Substitutions in a minibinder designed against a polyketide cyclase

The target was a polyketide cyclase from the Telluria group, possibly a single domain of the protein.

Target sequence: MNIAQTERIIDADIAEVWEKVCFYEEVKGRPNWFLRWALPLPVRTVGDHKTVGTLCRCEYGDQQFILKRITRSSHNAALEFSVTQASEQFQRHLALLGGSIYLSRLPDGRTLVSMATSYAPKGADNMLRRFLVDQVIRSMHRFVMGDMANSIRHARKAQPANC

Starting binder sequence: SSELEDIIELVTILLSNYAEDGEDIKEVIKKILKKFKKQFPDLSDKELKKIVKRIIKKLKKRIEDGEDVQQIAVILLEVADEVLKED

Here is the predicted structure of the unmutated complex.
């Protein structure tokens, strides 16, 4: 079992970030074409990310999907899941096993996000393939966390002044 | 072989993303080429350089910004020479 982990600080309160983690329905912005080849970008997520045992469906382009079972949901702290099923495109270079998102409140009010993905390699398991797959997954983490940060900034600009 | 072609494709994918992210791509390329040489020890210096040129050609098809492709290509060729000289 291999684990790829990425951390990023998001300039938002932990409750705002947790809301995006729980109700992350679509990736917005310019998807990197390379993520579309190796790991299709999520178009929509269906299901409740808050309830342990819930089955959540992340939908991607070209009829691609991942089914996740929520294995831990701690408010403002942690979401963990296992991958129960993944469509063919996700299984080309690796077998996705599960993932986690941990949140920590920083002293200055910002949020540290730690995103991890567990996987099994496909094909020859060697140092070069492990490095390349790890870097591709970390790039996807950075894109998703960047999209979360952008979504929060967009929502702030759209809010009435009395919120 | 199929393994070599998979690795070339993964390298091309990863480097395409670095052109957009603006991270320190030289250190990543150095790690890739050192690991590549270790994984395929029977490749001659000439064969490794051919593979690097194939990756550059694939990048030109995938990256819209020609200056980004040229920058990556220069770094790939420079680091390949450095890695080959370390033996």
């Amino acid at each position: 079992m291999n684990i790829a982990q990425t951390e990023r600080i998001i300039d938002a309160d932990i409750a705002e970030v947790w809301e995006k983690v729980c109700f992350y329905e679509e990736v917005k912005g310019r998807p990197n074409w390379f993520l579309r080849w190796a790991l299709p970008l999520p178009v929509r997520t269906v299901g409740d990310h808050k309830t342990v045992g819930t089955l959540c469906r992340c939908e991607y382009g070209d009829q691609q999907f991942i089914l996740k079972r929520i294995t831990r949901s701690s408010h403002n702290a942690a979401l963990e899941f296992s991958v129960t099923q993944a469509s063919e495109q996700f299984q080309r270079h690796l077998a996705l096993l599960g993932g986690s998102i941990y949140l920590s409140r920083l002293p200055d009010g910002r949020t540290l996000v730690s995103m991890a993905t567990s996987y099994a390699p496909k094909g020859a398991d060697n140092m070069l393939r492990r490095f390349l797959v790890d870097q591709v997954i970390r790039s996807m983490h950075r894109f998703v966390m960047g999209d979360m940060a952008n979504s929060i900034r967009h929502a702030r600009k759209a809010q009435p002044a009395n919120c | 072989s199929s393994e070599l072609e998979d690795i070339i494709e993964l390298v091309t994918i990863l480097l395409s993303n670095y052109a957009e992210d603006g991270e320190d791509i030289k250190e990543v390329i150095k790690k890739i080429l050192k690991k590549f040489k270790k994984q395929f020890p029977d490749l001659s210096d000439k064969e490794l350089k051919k593979i690097v040129k194939r990756i550059i050609k694939k990048l030109k098809k995938r990256i819209e910004d020609g200056e980004d492709v040229q920058q990556i290509a220069v770094i790939l060729l420079e680091v390949a020479d450095e890695v080959l000289k370390e033996d």

All structures and outcomes described here were computed predictions, and none was a laboratory measurement.

1. The first step, Ile7Leu/Lys35Leu, had a positive predicted effect relative to the starting binder. In the binder's first helix, Leu7 still lay against target Leu128 and Arg129 but gave up Leu132. In the second helix, Leu35 kept the lysine's contacts with target Leu128 and Phe131 and added Met127. Leucine plausibly suited this nonpolar patch better than a charged residue, although neither substitution was tested alone. The variant became the reference, the best design so far and the basis for the next step.

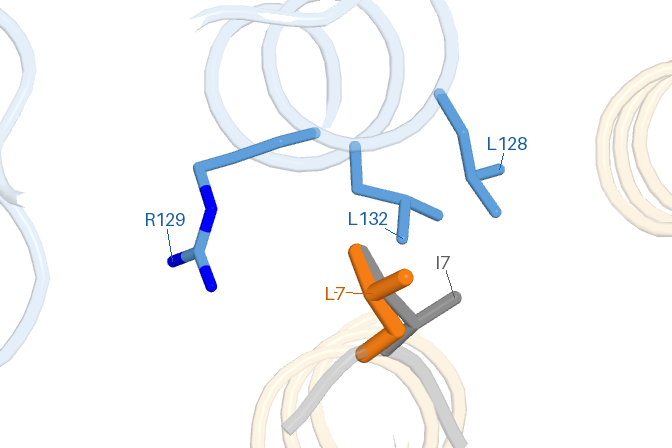
Ile7Leu beside target Leu128, Arg129 and Leu132, with the old side chain in gray, the new one in orange and the target's residues in blue. Each close-up shows one of several predicted models, with close polar atoms joined by dashes; a bond that most other predictions lack is treated as absent in the text.

2. Leu10Lys was strongly disfavored by the calculation and was discarded. Leu10, in the first helix, had rested against target His93, Leu132 and Val133, whereas the lysine variant could not be placed reliably on the target. Burying a charge in this largely hydrophobic site was probably too costly.

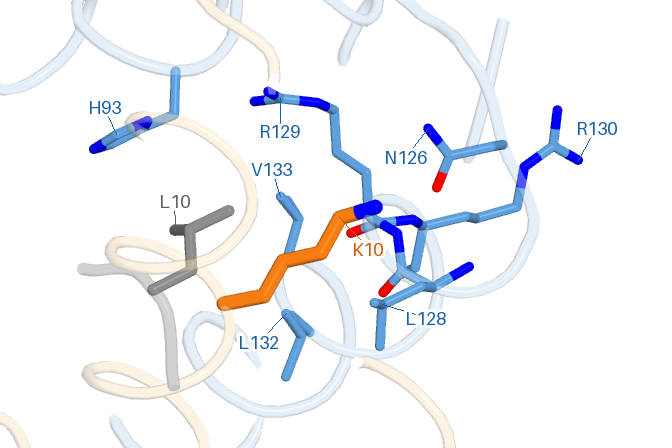
Leu10Lys overlaid on the earlier pose, with target residues including His93, Arg129, Leu132 and Val133.

3. For Leu10Trp/Tyr18Asp, the predicted effect was strongly negative, and the reference stood. No dependable binding geometry emerged. Tryptophan may have been too bulky for the leucine's site, while the short aspartate may have been unable to replace the hydrogen bond from Tyr18, farther along the helix, to target Gln135. Either could have been responsible.

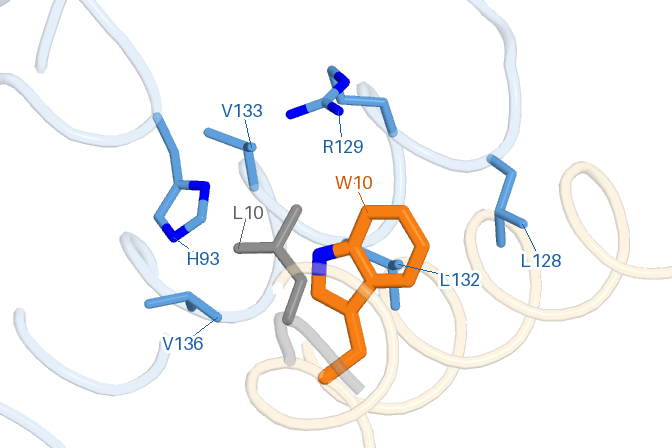
Leu10Trp superimposed on the earlier pose, near target His93, Leu132, Val133 and Val136.

4. Gln39Asp, in the second helix, left the prediction essentially unchanged and was not adopted. The glutamine had touched target Asn126. The aspartate also reached Met127 and hydrogen-bonded to the backbone of Met127 and Leu128, as carboxylates often do at the start of a helix. Elsewhere, binder Asn17 lost its hydrogen bond to target Ser139, so gains and losses may have canceled.

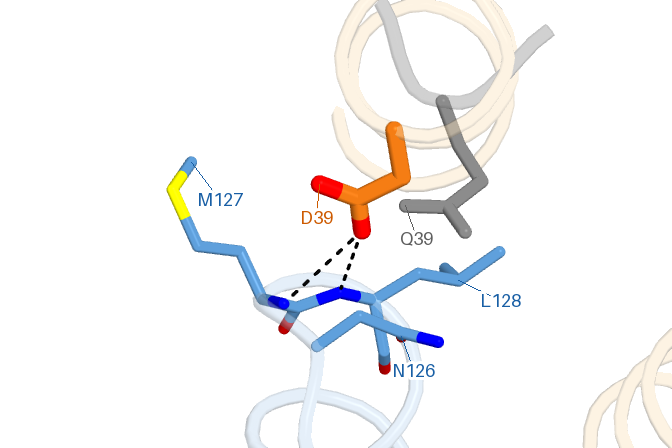
Gln39Asp with target Asn126, Met127 and Leu128.

5. The calculation disfavored Ser16Leu, so the serine stayed. This first-helix residue had only grazed target Trp33, and leucine made contact with Phe34 instead. Its neighbor in the binder, Asn17, lost both its contact with Trp33 and its hydrogen bond to Ser139, suggesting that the added bulk disturbed the local fit.

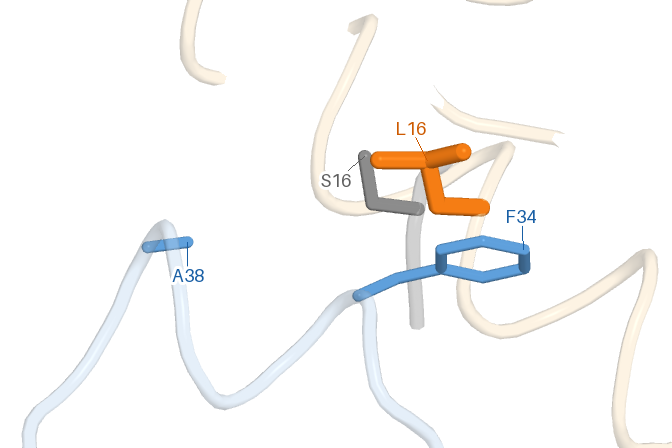
Ser16Leu with target Phe34 and Ala38.

6. Leu14Gln/Ile32Val had a large negative predicted effect and was rejected. In the reference, first-helix Leu14 lay against target Gln135 and Val136, and second-helix Ile32 against Phe131 and Leu132. The variant's position on the target was uncertain. Making one side chain polar and shortening the other probably weakened the hydrophobic packing, though their shares could not be separated.

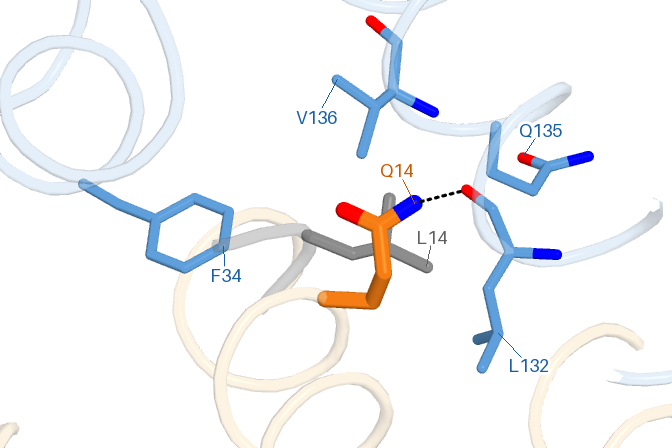
Leu14Gln with target Phe34, Leu132, Gln135 and Val136.

7. Leu14Tyr was disfavored and was also set aside. The tyrosine retained contact with target Gln135 but not Val136, and the hydrogen bonds from binder Asn17 to Ser139 and from binder Tyr18 to Gln135 disappeared. A new contact between binder Asp21 and target Arg142 apparently did not compensate. The rigid ring seemed to fit less well than leucine's branched chain.

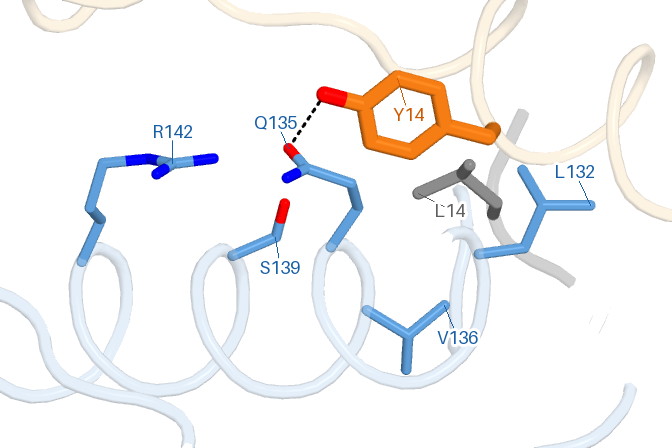
Leu14Tyr with target Leu132, Gln135, Val136, Ser139 and Arg142.

8. With Leu14Phe, the predicted effect was strongly negative, and leucine was retained. Phenylalanine touched target Leu132 and Gln135 but, like tyrosine, missed Val136, and binder Tyr18 again lost its hydrogen bond. Since this ring was fully nonpolar, shape appeared to matter as well as hydrophobicity. The contacts did not explain why it fared worse than tyrosine.

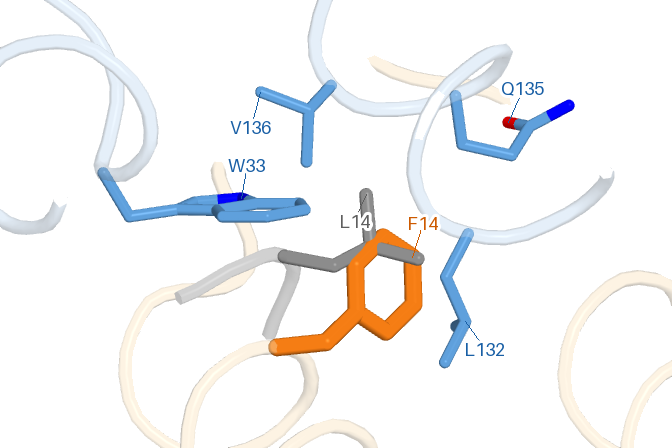
Leu14Phe with target Trp33, Leu132, Gln135 and Val136.

9. Glu3Asp/Ile13Gln/Phe36Tyr was heavily disfavored and went no further. Near the binder's amino terminus, Glu3 had formed a hydrogen bond with target Asn126 and a salt bridge with Arg129. Ile13, in the first helix, had covered target Val136, and Phe36, in the second, had touched Leu128. No trustworthy complex was predicted for the variant. The acid's shorter reach or the new polarity beside Val136 were possible causes, but no substitution was isolated.

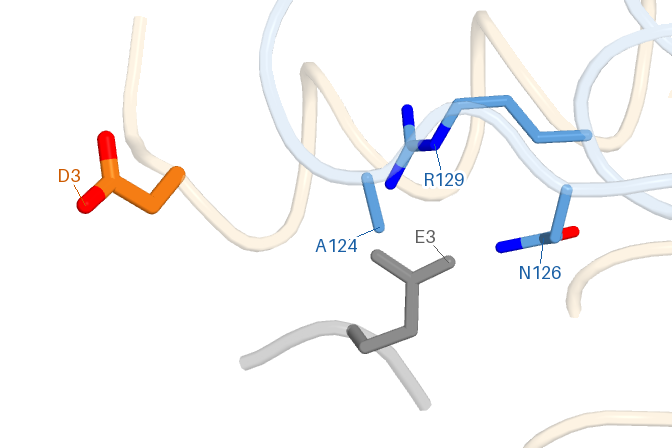
Glu3Asp overlaid on the earlier pose, with target Ala124, Asn126 and Arg129.

10. The predicted effect of Glu3Trp/Asp6Glu/Leu35Met was negative, leaving the reference in place. Glu6, in the first helix, preserved the aspartate's salt bridge to target Arg129, and Met35 touched the same residues as the leucine had. Trp3, however, found no stable partner, forfeiting the glutamate's bonds to Asn126 and Arg129. That was the most evident cost, although binder Val28 also lost contact with target Phe131.

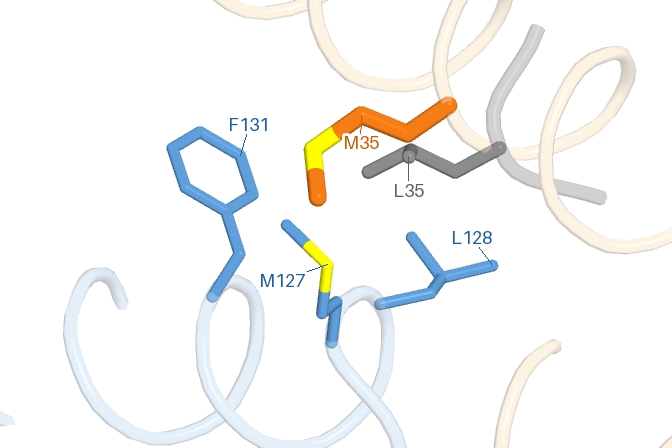
Leu35Met with target Met127, Leu128 and Phe131.

11. Glu20Phe was strongly disfavored by the calculation and was dropped. The glutamate, late in the first helix, had lain against target Trp33. An aromatic neighbor might have been expected to suit tryptophan, yet the variant had no well-defined placement. Crowding was possible, but the contacts offered no clear explanation.

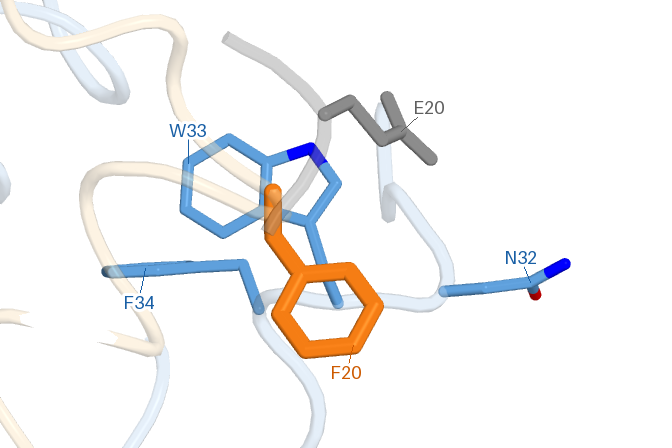
Glu20Phe superimposed on the earlier pose, with target Asn32, Trp33 and Phe34.

12. Lys31Thr/Gln71Phe made no appreciable difference to the prediction and was not kept. In the second helix, threonine touched target Phe131 just as lysine had, suggesting that this contact did not require a long, charged side chain. Position 71, in the fourth helix, had no consistent contact with the target in either form.

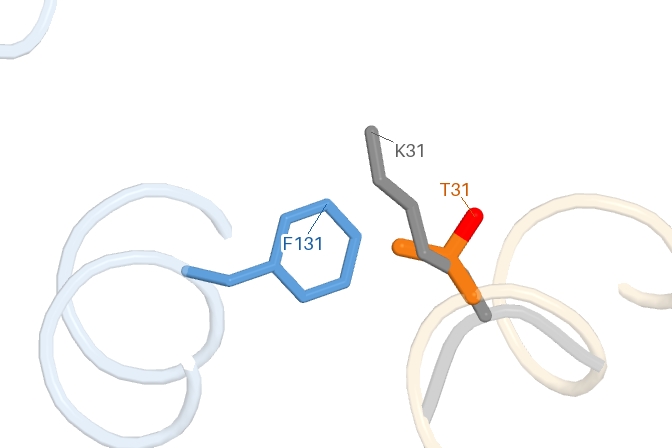
Lys31Thr with target Phe131.

13. For Ile13Asn/Leu35Arg, the predicted effect was strongly negative, and the reference was unchanged. Both substitutions replaced hydrophobic residues that had faced nonpolar target side chains: Val136 for Ile13, and Met127, Leu128 and Phe131 for Leu35. The variant could not be docked with confidence. As in step 9, a polar residue at position 13 accompanied a large loss, but again it was not the only change.

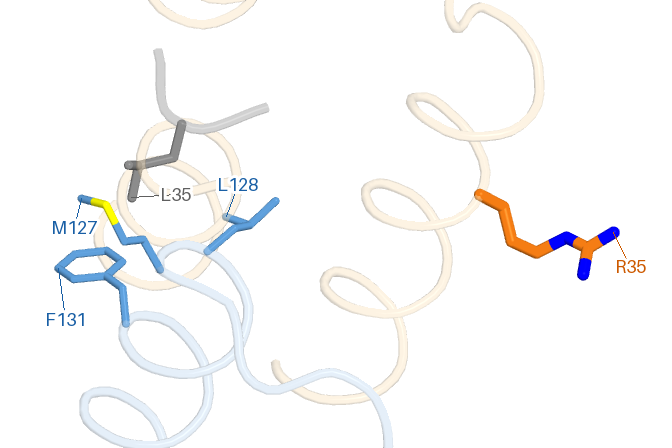
Leu35Arg overlaid on the earlier pose, with target Met127, Leu128 and Phe131.

14. Asn17Leu/Phe36Tyr/Gln39Asp was favored by the calculation and became the reference. In the first helix, Asn17 had touched target Trp33 and Phe34 and hydrogen-bonded to Ser139. Leu17 instead nestled against the target's Leu35, Val136 and Ser139. Tyr36 kept the contact with target Leu128, and Asp39 made the backbone hydrogen bonds seen in step 4. Because Gln39Asp alone had been neutral, the added nonpolar packing at position 17 was a plausible source of the gain, though Tyr36 or the combination could have contributed.

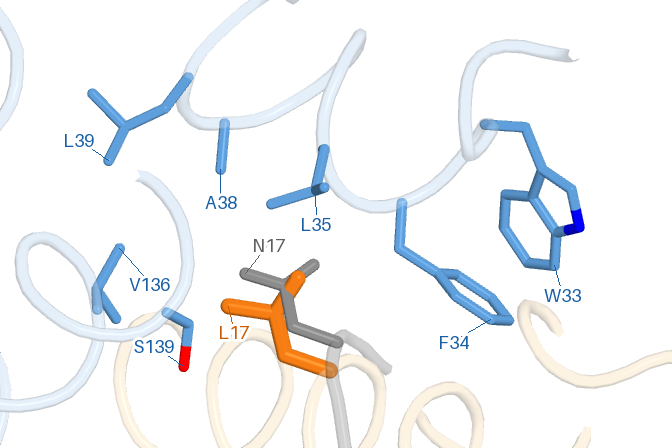
Asn17Leu among target residues including Trp33, Phe34, Leu35, Val136 and Ser139.

15. Asp21Asn had a positive predicted effect and was carried forward as the new reference. The aspartate, near the end of the first helix, had lacked a steady partner. Asparagine hydrogen-bonded to target Ser139, including its backbone, and lay against Phe143. Unlike a carboxylate, its amide could donate a hydrogen bond, which probably explained the better fit. Binder Leu17 also gained contact with target Met140, while binder Leu35 lost Met127.

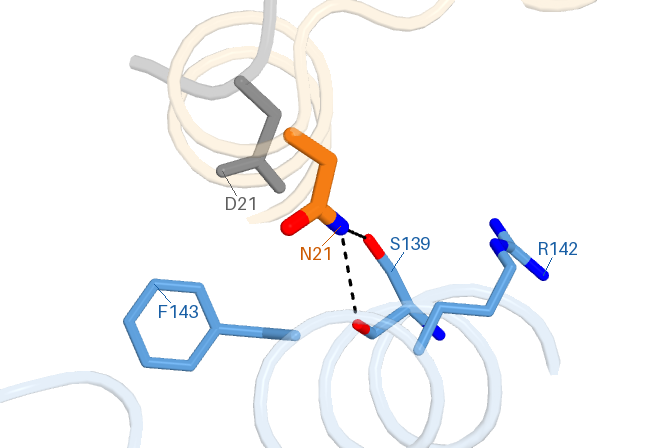
Asp21Asn with target Ser139, Arg142 and Phe143.

16. The calculation was indifferent to Gly66Pro/Val79Ala, which was not adopted. Both positions lay in the binder's fourth helix and had no sustained contact with the target before or after substitution, consistent with the lack of effect.

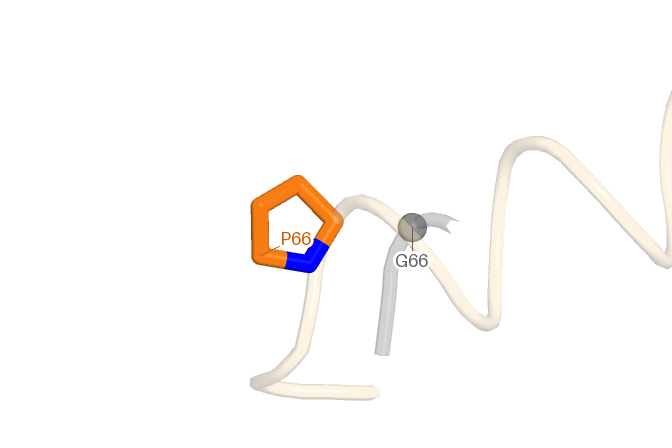
Gly66Pro, with no target residue close enough to be drawn.

17. Glu3Lys/Tyr18His was disfavored, and the reference was kept. Lys3 still touched target Ala124 but lost the glutamate's bonds to Asn126 and Arg129, and binder Asp6 lost its own salt bridge to that arginine. Like charges may have repelled. His18 only brushed the target, without the tyrosine's hydrogen bond to Gln135, and binder Asn21 lost a hydrogen bond to Ser139. Either end of the helix could have accounted for the decline.

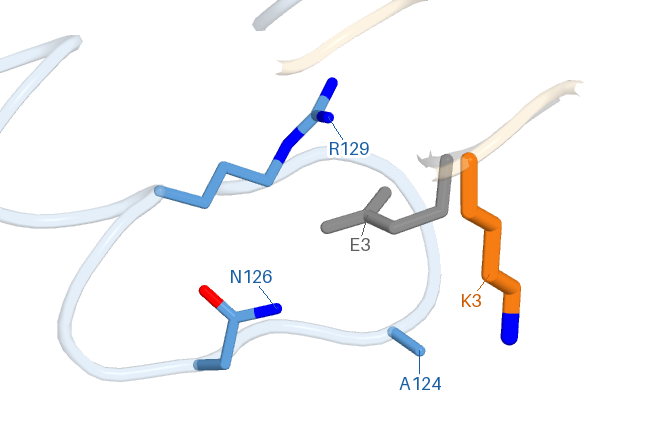
Glu3Lys with target Ala124, Asn126 and Arg129.

18. Arg54Lys was neutral in the calculation and was not retained. It exchanged one positive side chain for another in the third helix, where neither made lasting contact with the target.

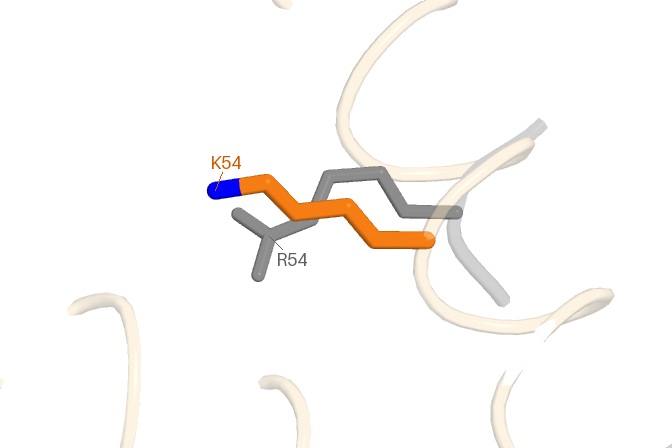
Arg54Lys, with no target residue near enough to be shown.

The best design overall came from step 15 and carried Ile7Leu/Asn17Leu/Asp21Asn/Lys35Leu/Phe36Tyr/Gln39Asp. The calculation strongly favored it over the starting binder and modeled its interface with confidence.

Final binder sequence: SSELEDLIELVTILLSLYAENGEDIKEVIKKILKLYKKDFPDLSDKELKKIVKRIIKKLKKRIEDGEDVQQIAVILLEVADEVLKED

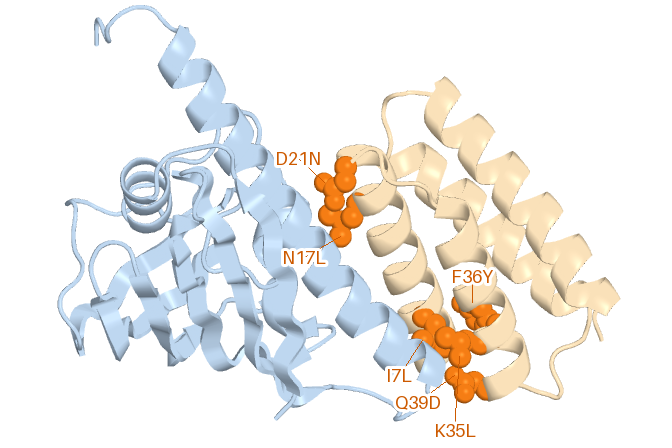
The final complex, with the target in pale blue, the binder in pale orange and the side chains that differ from the start as orange spheres.

For this target, the predictions favored a hydrophobic face on the binder's first two helices, set against the target's helical stretch from Met127 to Phe143. Binder Leu10 met target Leu132 and Val133, while Ile13, Leu14 and Leu17 gathered around Val136. Binder Leu7, Ile32, Leu35 and Tyr36 together covered target Leu128 and Phe131. Medium-sized aliphatic side chains suited most of these sites, with the clearest evidence at positions 10 and 14, where single substitutions were tested.

Around that face, the favored design had acids at positions 3 and 6 for target Arg129, tyrosine at 18 for Gln135 and a neutral amide at 21 for Ser139. Glu23, in a binder loop, paired with target Arg142 but was never varied. Asp39 bonded to the target backbone, although it brought no gain alone.

The predictions argued against lysine at position 10, aromatic rings at 14, leucine at 16 and phenylalanine at 20. On the weaker evidence of combined substitutions, they also discouraged polar residues at 13 and 14, tryptophan at 10, arginine at 35, and replacement of Glu3 or Tyr18. The substitutions tried in the third and fourth helices offered no predicted benefit.